The target was a DUF4325 domain-containing protein from Ignavibacteriales.

Target sequence: MKLYIKDIVQDTYTNAAGFALLTVLKSHLTDGQSIILSFKDSAPTSSSFLNSSIGELLDDYGFNTFKKMIKFVDLSSTQSQVLKNYFQACDCKS

Starting nanobody, numbered sequentially along the chain: QVQLVESGGGLVQAEGSLRLSCLVSGDISSGAVLGWYRQAPGKQREFVARIYGKNLTDYADSVRGRFTISKDNSKKTLYLQMGSLQPEDTAVYYCRLDSRRTYWGQGTQVTVSS

The predicted pose of the binder on its target:
Amino acid sequence: MKLYIKDIVQDTYTNAAGFALLTVLKSHLTDGQSIILSFKDSAPTSSSFLNSSIGELLDDYGFNTFKKMIKFVDLSSTQSQVLKNYFQACDCKS
Amino acid sequence: QVQLVESGGGLVQAEGSLRLSCLVSGDISSGAVLGWYRQAPGKQREFVARIYGKNLTDYADSVRGRFTISKDNSKKTLYLQMGSLQPEDTAVYYCRLDSRRTYWGQGTQVTVSS
């Protein structure tokens, strides 16, 4: 299932928008659907947004399951670096 | 608390149509996902359709092109228009709302005779 962040959320900076993304992702994942998440035409994500979306999802599923079920595509170099840094920080905490 | 009440189920002949409704009581948080699921006897509950985001919709492959999910925000009602019904569509249909918690309705029986 390919999903576009721009069509799901109102922004990429707030906890509320991050939670909206989380809710959509969890709805698909609990139905056994793997996800291709596209960042096409979306602004870079903040730590608040990531904590309320991807961070919550990692807490629920764990990193190994997360990696199998979700792929990120259409990343700018900036967004790719933001995600790399985010996952490194999460691995240090686990 | 959120409560979901389904209605519109019943007995219908194959190739027939039926419209299910789900009335949502209580507050619906921003970013909620609304959907329909079904469970046939002896089977696991399965996804049918969902509506979310900026009016995005998803359908299970088995119902795509035959079923249409929609909502009426002013009536706080979720709909499932079911067309070209087959005996395989016989199940209890459940309304679901995902937010901070997942909420389920009690279900409504749909029986499709051949």
């Amino acid at each position: 299932m390919k999903l576009y962040i721009k069509d799901i959320v109102q922004d990429t900076y707030t906890n509320a928008a991050g939670f909206a993304l989380l809710t959509v992702l969890k709805s698909h994942l609990t139905d056994g659907q793997s996800i291709i998440l596209s960042f096409k035409d979306s602004a870079p994500t903040s730590s608040s947004f990531l904590n309320s979306s991807i961070g919550e999802l990692l807490d629920d599923y764990g990193f190994n399951t997360f990696k199998k079920m979700i792929k990120f595509v259409d990343l700018s170099s900036t967004q790719s670096q933001v995600l790399k840094n985010y996952f490194q920080a999460c691995d240090c905490k686990s | 608390q959120v409560q979901l009440v389904e209605s519109g189920g019943g007995l219908v002949q194959a190739e027939g149509s039926l419209r299910l409704s789900c009335l949502v009581s209580g507050d619906i948080s921003s970013g909620a996902v609304l959907g329909w699921y079904r469970q046939a006897p002896g089977k696991q509950r399965e996804f049918v359709a969902r509506i979310y985001g900026k009016n995005l919709t998803d359908y299970a492959d088995s119902v795509r092109g035959r079923f249409t999910i929609s909502k009426d925000n002013s009536k706080k009602t979720l709909y499932l228009q079911m067309g070209s019904l087959q005996p395989e569509d016989t199940a209890v249909y459940y309304c679901r709302l995902d937010s901070r918690r997942t909420y389920w309705g009690q279900g409504t029986q749909v029986t499709v005779s051949s």

Every structure described here, and every gain, loss or lack of change in binding, is a computed estimate rather than a measurement.

The first mutant, Arg50Ile in the nanobody's CDR2, made the modelled interaction much weaker. Arg50 had formed a salt bridge with target Asp31, hydrogen-bonded to His28 and Gln33, and lain against His28. Isoleucine is short and uncharged and can supply none of those polar bonds, which probably explains why the mutant could not be placed reliably on the target. The starting design remained the baseline.

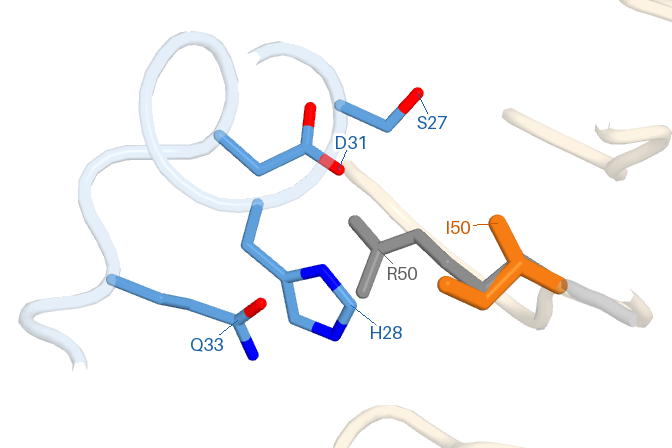
Arg50Ile laid onto the earlier pose beside target Ser27, His28, Asp31 and Gln33, with the old side chain gray, the new one orange and target residues blue. Here and below, any dashes link polar atoms that lie close in one sampled model; some don't hold up in repeat predictions, and the text doesn't count them.

Gly31Ala in CDR1 and Tyr52Phe in CDR2 were together favored by the calculation. Gly31 had only grazed target Ala20 and Thr23, whereas alanine's methyl group rested on Ala20. Phe52 kept the tyrosine's contacts with target Val24 and His28 and added Leu3, although the binder's Asp58 lost its hydrogen bond to His28. Both mutations plausibly improved the fit against nonpolar surface, but their contributions could not be separated. Both entered the baseline.

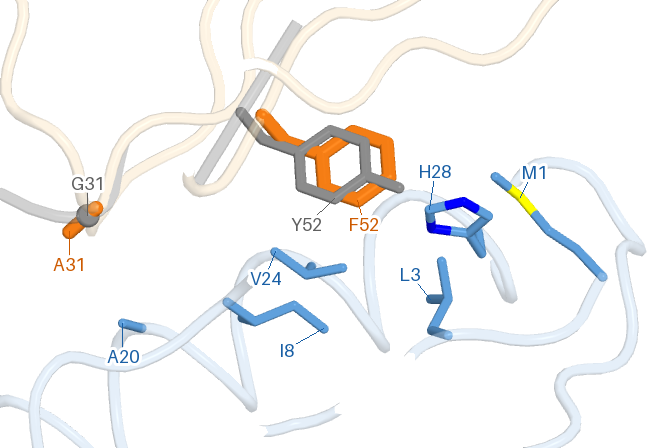
Tyr52Phe and Gly31Ala with target Met1, Leu3, Ile8, Ala20, Val24 and His28.

With Leu56Trp in CDR2, the modelled interaction became far weaker. Leucine had leaned on target Asp7, and tryptophan kept that contact while adding a hydrogen bond to the same residue. The contacts therefore did not explain the loss, though the large indole ring may have been hard to accommodate. Leu56 stayed.

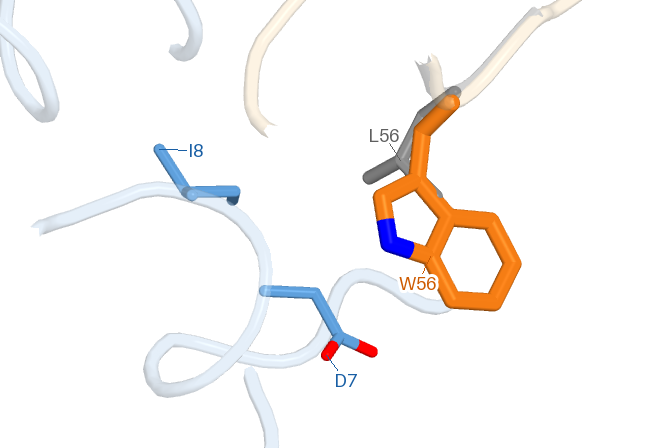
Leu56Trp beside target Asp7 and Ile8.

The calculation strongly disfavored Arg50Leu combined with Arg96Asn in CDR3. In this baseline, Arg50 had bonded to target Ser27, His28 and Gln33 and paired with Asp31, while Arg96 had hydrogen-bonded to Thr30. The mutant, which had no dependable docking position, lacked two positive charges near the acidic Asp31. Losing Arg50 alone had already been very costly, so this revealed little about position 96. Neither mutation was kept.

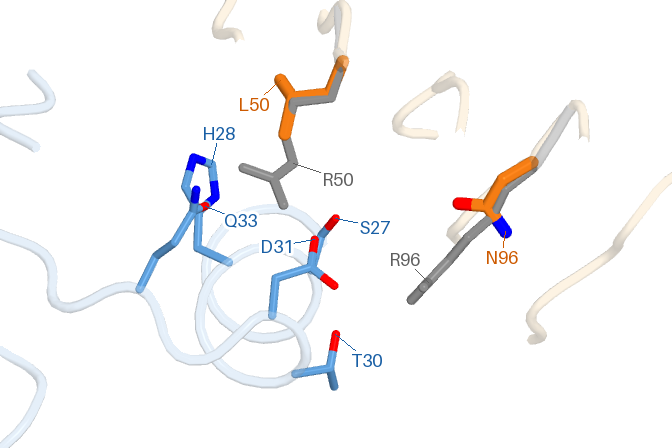
Arg50Leu and Arg96Asn overlaid on the earlier pose, with target Ser27, His28, Thr30, Asp31 and Gln33.

Gly53Ile in CDR2, paired with Arg100Leu in CDR3, weakened the modelled interaction greatly. Gly53 had sat just within reach of target Asp7 and Ile8, and Arg100 had lain against Phe19. The mutant's placement was too uncertain to assign new contacts. A branched side chain may have crowded the CDR2 turn, or leucine may have been too short to reach Phe19. The baseline was unchanged.

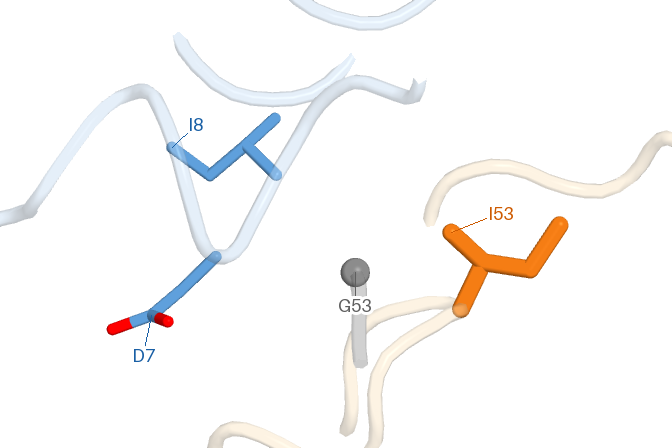
Gly53Ile superimposed on the earlier pose near target Asp7 and Ile8.

Ser99Ile in CDR3 was also heavily disfavored. Serine had made only glancing contact with target Phe19 and Thr23. Ile99 gained a backbone hydrogen bond to Thr23, and the binder's Asp58 gained a bond to Gln33, but the hydrogen bonds from Arg96 to target Thr30 and from Asp98 to target Ser27 disappeared. The bulkier residue seems to have shifted CDR3 at its neighbors' expense, and serine was retained.

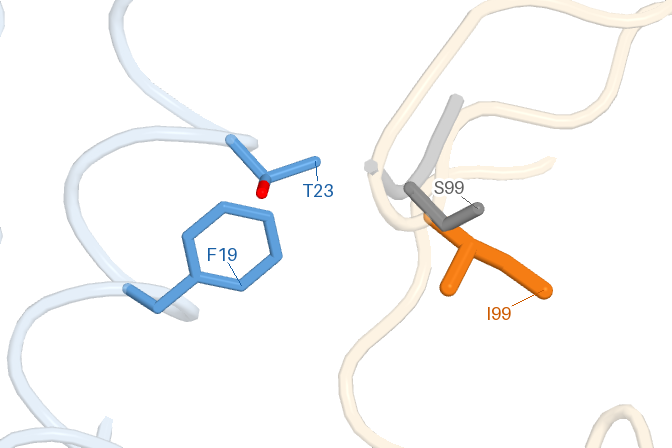
Ser99Ile with target Phe19 and Thr23.

Asp58Glu in CDR2 made the modelled interaction stronger. Aspartate had touched only target Met1 in this baseline. Glutamate kept that contact and also reached His28, lying against it and forming a hydrogen bond. The extra methylene probably brought the same charge within better range of the histidine, outweighing the loss of a bond between Arg50 and the backbone of target Ser27. This mutant became the baseline.

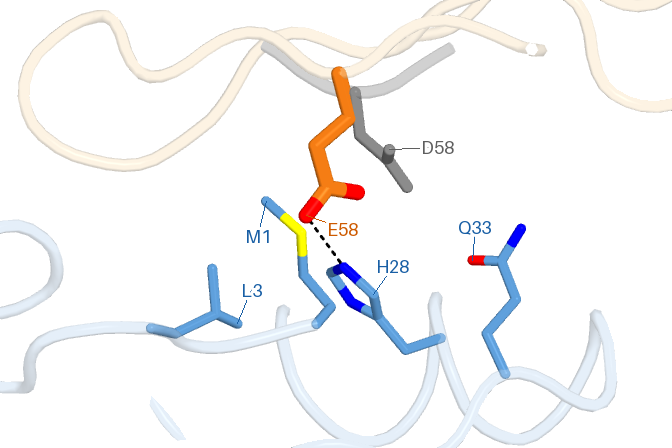
Asp58Glu among target Met1, Leu3, His28 and Gln33.

Ile28Val in CDR1 left the modelled interaction essentially unchanged. Neither side chain made lasting contact with the target, so removing one carbon here would be expected to matter little. The baseline kept Ile28.

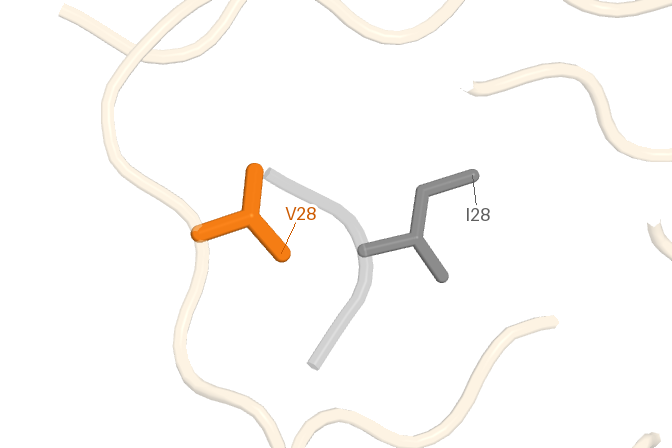
Ile28Val, with the old binder laid onto the new pose and no target residue close enough to be drawn.

The CDR2 pair Lys54His and Glu58Ser gave a weaker modelled interaction. His54 preserved the lysine's contact and backbone-to-backbone hydrogen bond with target Asp7, but its other bond went to the backbone of Asp7 instead of Lys6. Ser58 still touched target Met1 but no longer reached His28. The lost histidine contact was a plausible cause, although the change at 54 may have contributed. Both were set aside.

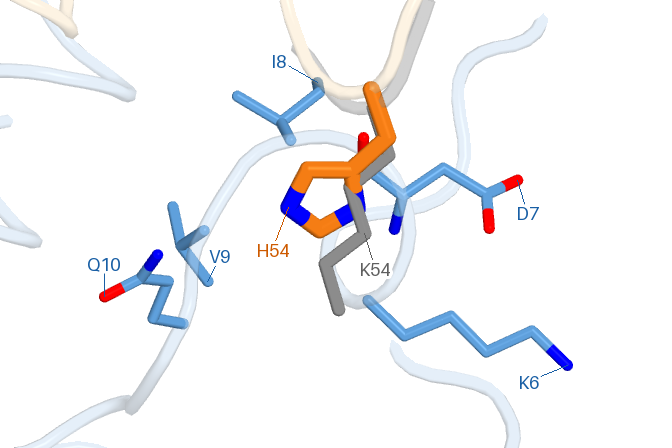
Lys54His alongside target Lys6, Asp7, Ile8, Val9 and Gln10.

Gly53Tyr with Ser99Gln was disfavored by a wide margin. Where glycine had skimmed target Asp7 and Ile8, tyrosine extended to Gln10, resting on it and forming a hydrogen bond. Meanwhile the binder's Lys54 lost its backbone-to-backbone bond with target Asp7, and Leu56 lost contact with that residue. Gln99, like serine, hardly met target Phe19 and Thr23. This suggested a displaced CDR2, though neither mutation was tested alone, and neither was kept.

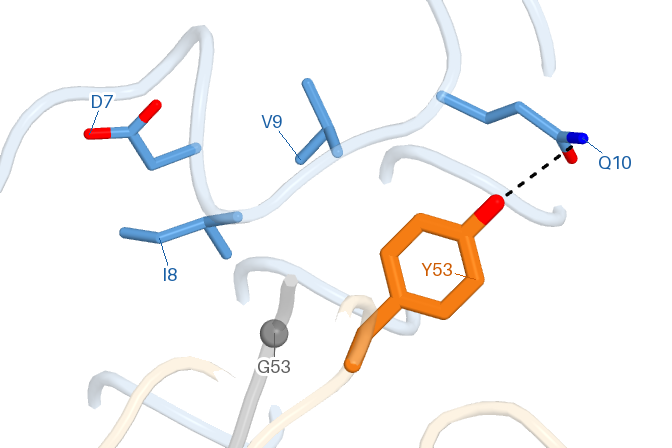
Gly53Tyr with target Asp7, Ile8, Val9 and Gln10.

For Arg50Thr, the modelled interaction was much weaker. The arginine's salt bridge to target Asp31, hydrogen bond to Gln33 and contact with His28 gave way to a complex with no well-defined arrangement. Threonine can form hydrogen bonds, so polarity alone appeared insufficient without arginine's length and charge. Arg50 stayed.

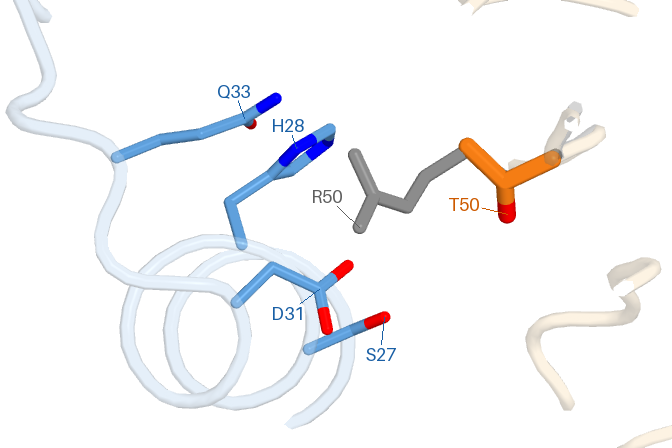
Arg50Thr placed on the earlier pose, facing target Ser27, His28, Asp31 and Gln33.

Combining Gly53Glu with Lys54Tyr sharply weakened the modelled interaction. Glu53 found no steady partner, and Tyr54 lay along target Ile8, Val9 and Gln10, giving up the lysine's bonds to the backbones of Lys6 and Asp7. The binder's Val33 lost contact with target Ser27, and Leu56 with Asp7, although Arg96 gained a bond to the Ser27 backbone. Trading a positive charge for a negative one near Asp7 may have compounded a poorer loop fit. The baseline stood.

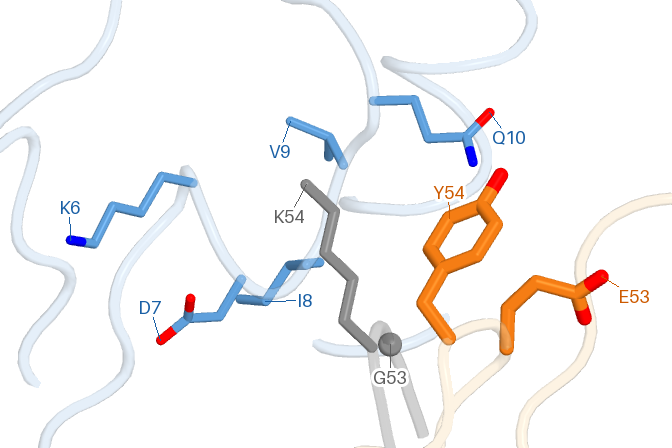
Lys54Tyr and Gly53Glu near target Lys6, Asp7, Ile8, Val9 and Gln10.

The calculation came out strongly against Asp98Thr with Arg100Leu, both in CDR3. Thr98 touched target Ser27 without the aspartate's hydrogen bond, and Leu100 left Phe19 for a faint contact with Lys26. The binder's Arg50 and Arg96 gained bonds to Ser27, apparently without compensating. Either the lost hydrogen bond or the lost contact with the aromatic ring could have been responsible, and both original residues were retained.

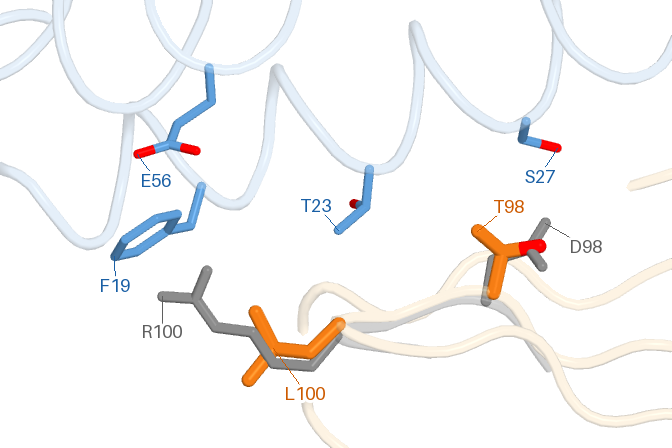
Asp98Thr and Arg100Leu with target Phe19, Thr23, Ser27 and Glu56.

Phe52Met made no appreciable difference to the modelled interaction. Methionine kept the contacts with target Val24 and His28 but not Leu3, and the binder's Glu58 no longer lay against His28. A flexible hydrophobic chain seemed to cover this patch about as well as a ring. Phe52 remained in the baseline.

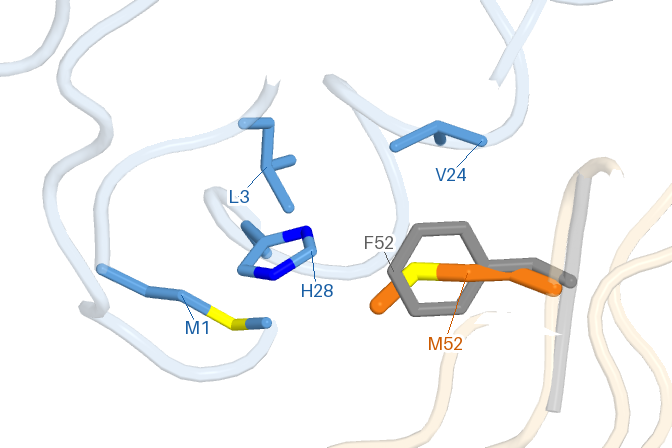
Phe52Met beside target Met1, Leu3, Val24 and His28.

Leu56Asn together with Glu58Tyr left the modelled interaction far weaker. Asn56 exchanged leucine's nonpolar contact with target Asp7 for a hydrogen bond to its backbone. Tyr58 lay against target Met1 and Gln33 but lost His28, while the binder's Arg50 gained contact and a backbone bond with Ser27. The new bonds presumably could not replace what was given up at Asp7 and His28, though the two losses could not be weighed separately. Neither mutation went forward.

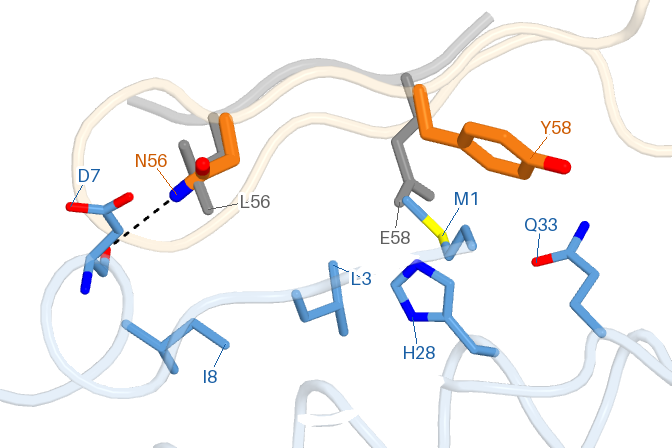
Glu58Tyr and Leu56Asn with target Met1, Leu3, Asp7, Ile8, His28 and Gln33.

Leu56Val was favored by the calculation. Valine rested on target Asp7 just as leucine had, and the new contact appeared elsewhere, between the binder's Phe52 and target Ile8. A smaller nonpolar side chain may have let CDR2 settle closer, a reading consistent with the large loss seen for tryptophan. Val56 joined the baseline.

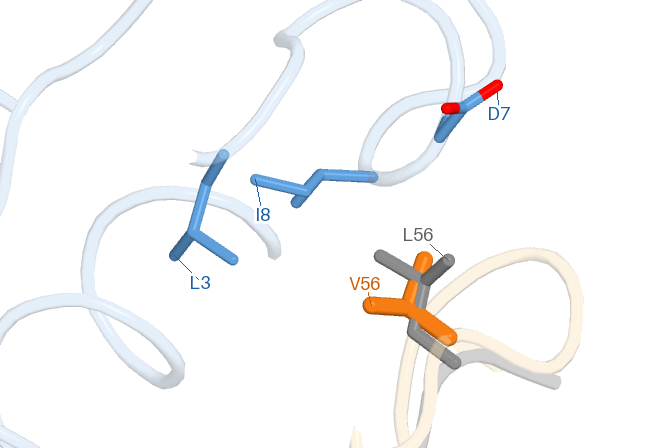
Leu56Val near target Leu3, Asp7 and Ile8.

Arg50His with Glu58Leu made the modelled interaction much weaker. His50 touched target Ser27 and His28 and hydrogen-bonded to the latter, but lacked the arginine's links to Asp31 and Gln33. Leu58 touched His28 without the glutamate's hydrogen bond or its Met1 contact, and the binder's Arg96 lost its bond to target Thr30. Being shorter and mostly neutral, histidine was probably a poor substitute for arginine, though Leu58 may have added to the loss. The baseline was retained.

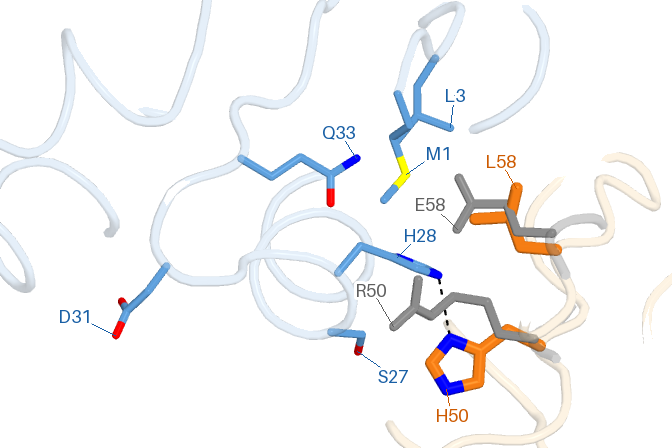
Arg50His and Glu58Leu among target Met1, Leu3, Ser27, His28, Asp31 and Gln33.

Arg50Ser was strongly disfavored. Serine had neither the charge to pair with target Asp31 nor, most likely, the reach to bridge His28 and Gln33 as arginine had. As with isoleucine and threonine, the prediction settled on no trustworthy complex, and Arg50 was kept.

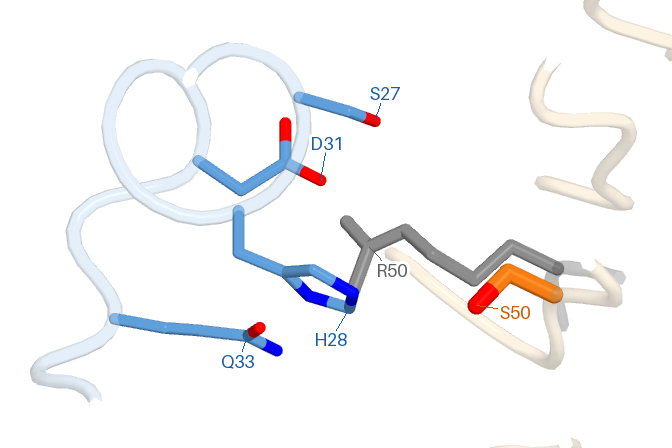
Arg50Ser mapped onto the earlier pose, with target Ser27, His28, Asp31 and Gln33.

The best design overall carried Gly31Ala, Tyr52Phe, Leu56Val and Asp58Glu. Its modelled interaction was far stronger than that of the starting nanobody, and its interface was predicted with confidence.

Final sequence: QVQLVESGGGLVQAEGSLRLSCLVSGDISSAAVLGWYRQAPGKQREFVARIFGKNVTEYADSVRGRFTISKDNSKKTLYLQMGSLQPEDTAVYYCRLDSRRTYWGQGTQVTVSS

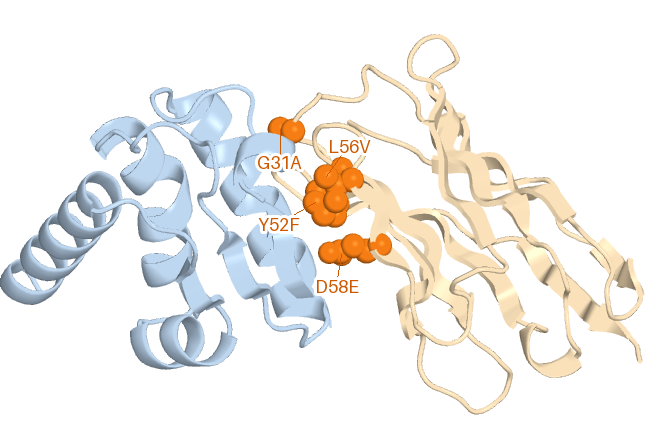
The whole final complex, with the target pale blue, the binder pale orange and the side chains that differ from the start as orange spheres.

Above all, the predictions favored a long, positively charged residue at binder position 50, where arginine linked target His28, Asp31 and Gln33. They also favored glutamate at 58, long enough to reach His28. Framework Tyr37 and CDR3 Arg96 further engaged target Asp31, while Asp98 bonded to Ser27 and Arg100 covered Phe19, but none of these was mutated alone.

Beside this polar network, the calculation preferred modest hydrophobic side chains: phenylalanine or methionine at 52 over target Val24 and His28, and valine at 56 against Asp7. Ala31, introduced together with Phe52, met target Phe19 and Ala20, and the untested Val33 rested on Thr23, Val24 and Ser27. Lys54 held CDR2 to the backbone of target Lys6 and Asp7.

The predictions argued against replacing Arg50, placing tryptophan at 56 or putting isoleucine at 99. Enlarging Gly53 was disfavored too, although it was only tried alongside other mutations. New hydrogen bonds often accompanied a weaker modelled interaction, and the favored mutations were all small adjustments that left the main contacts in place.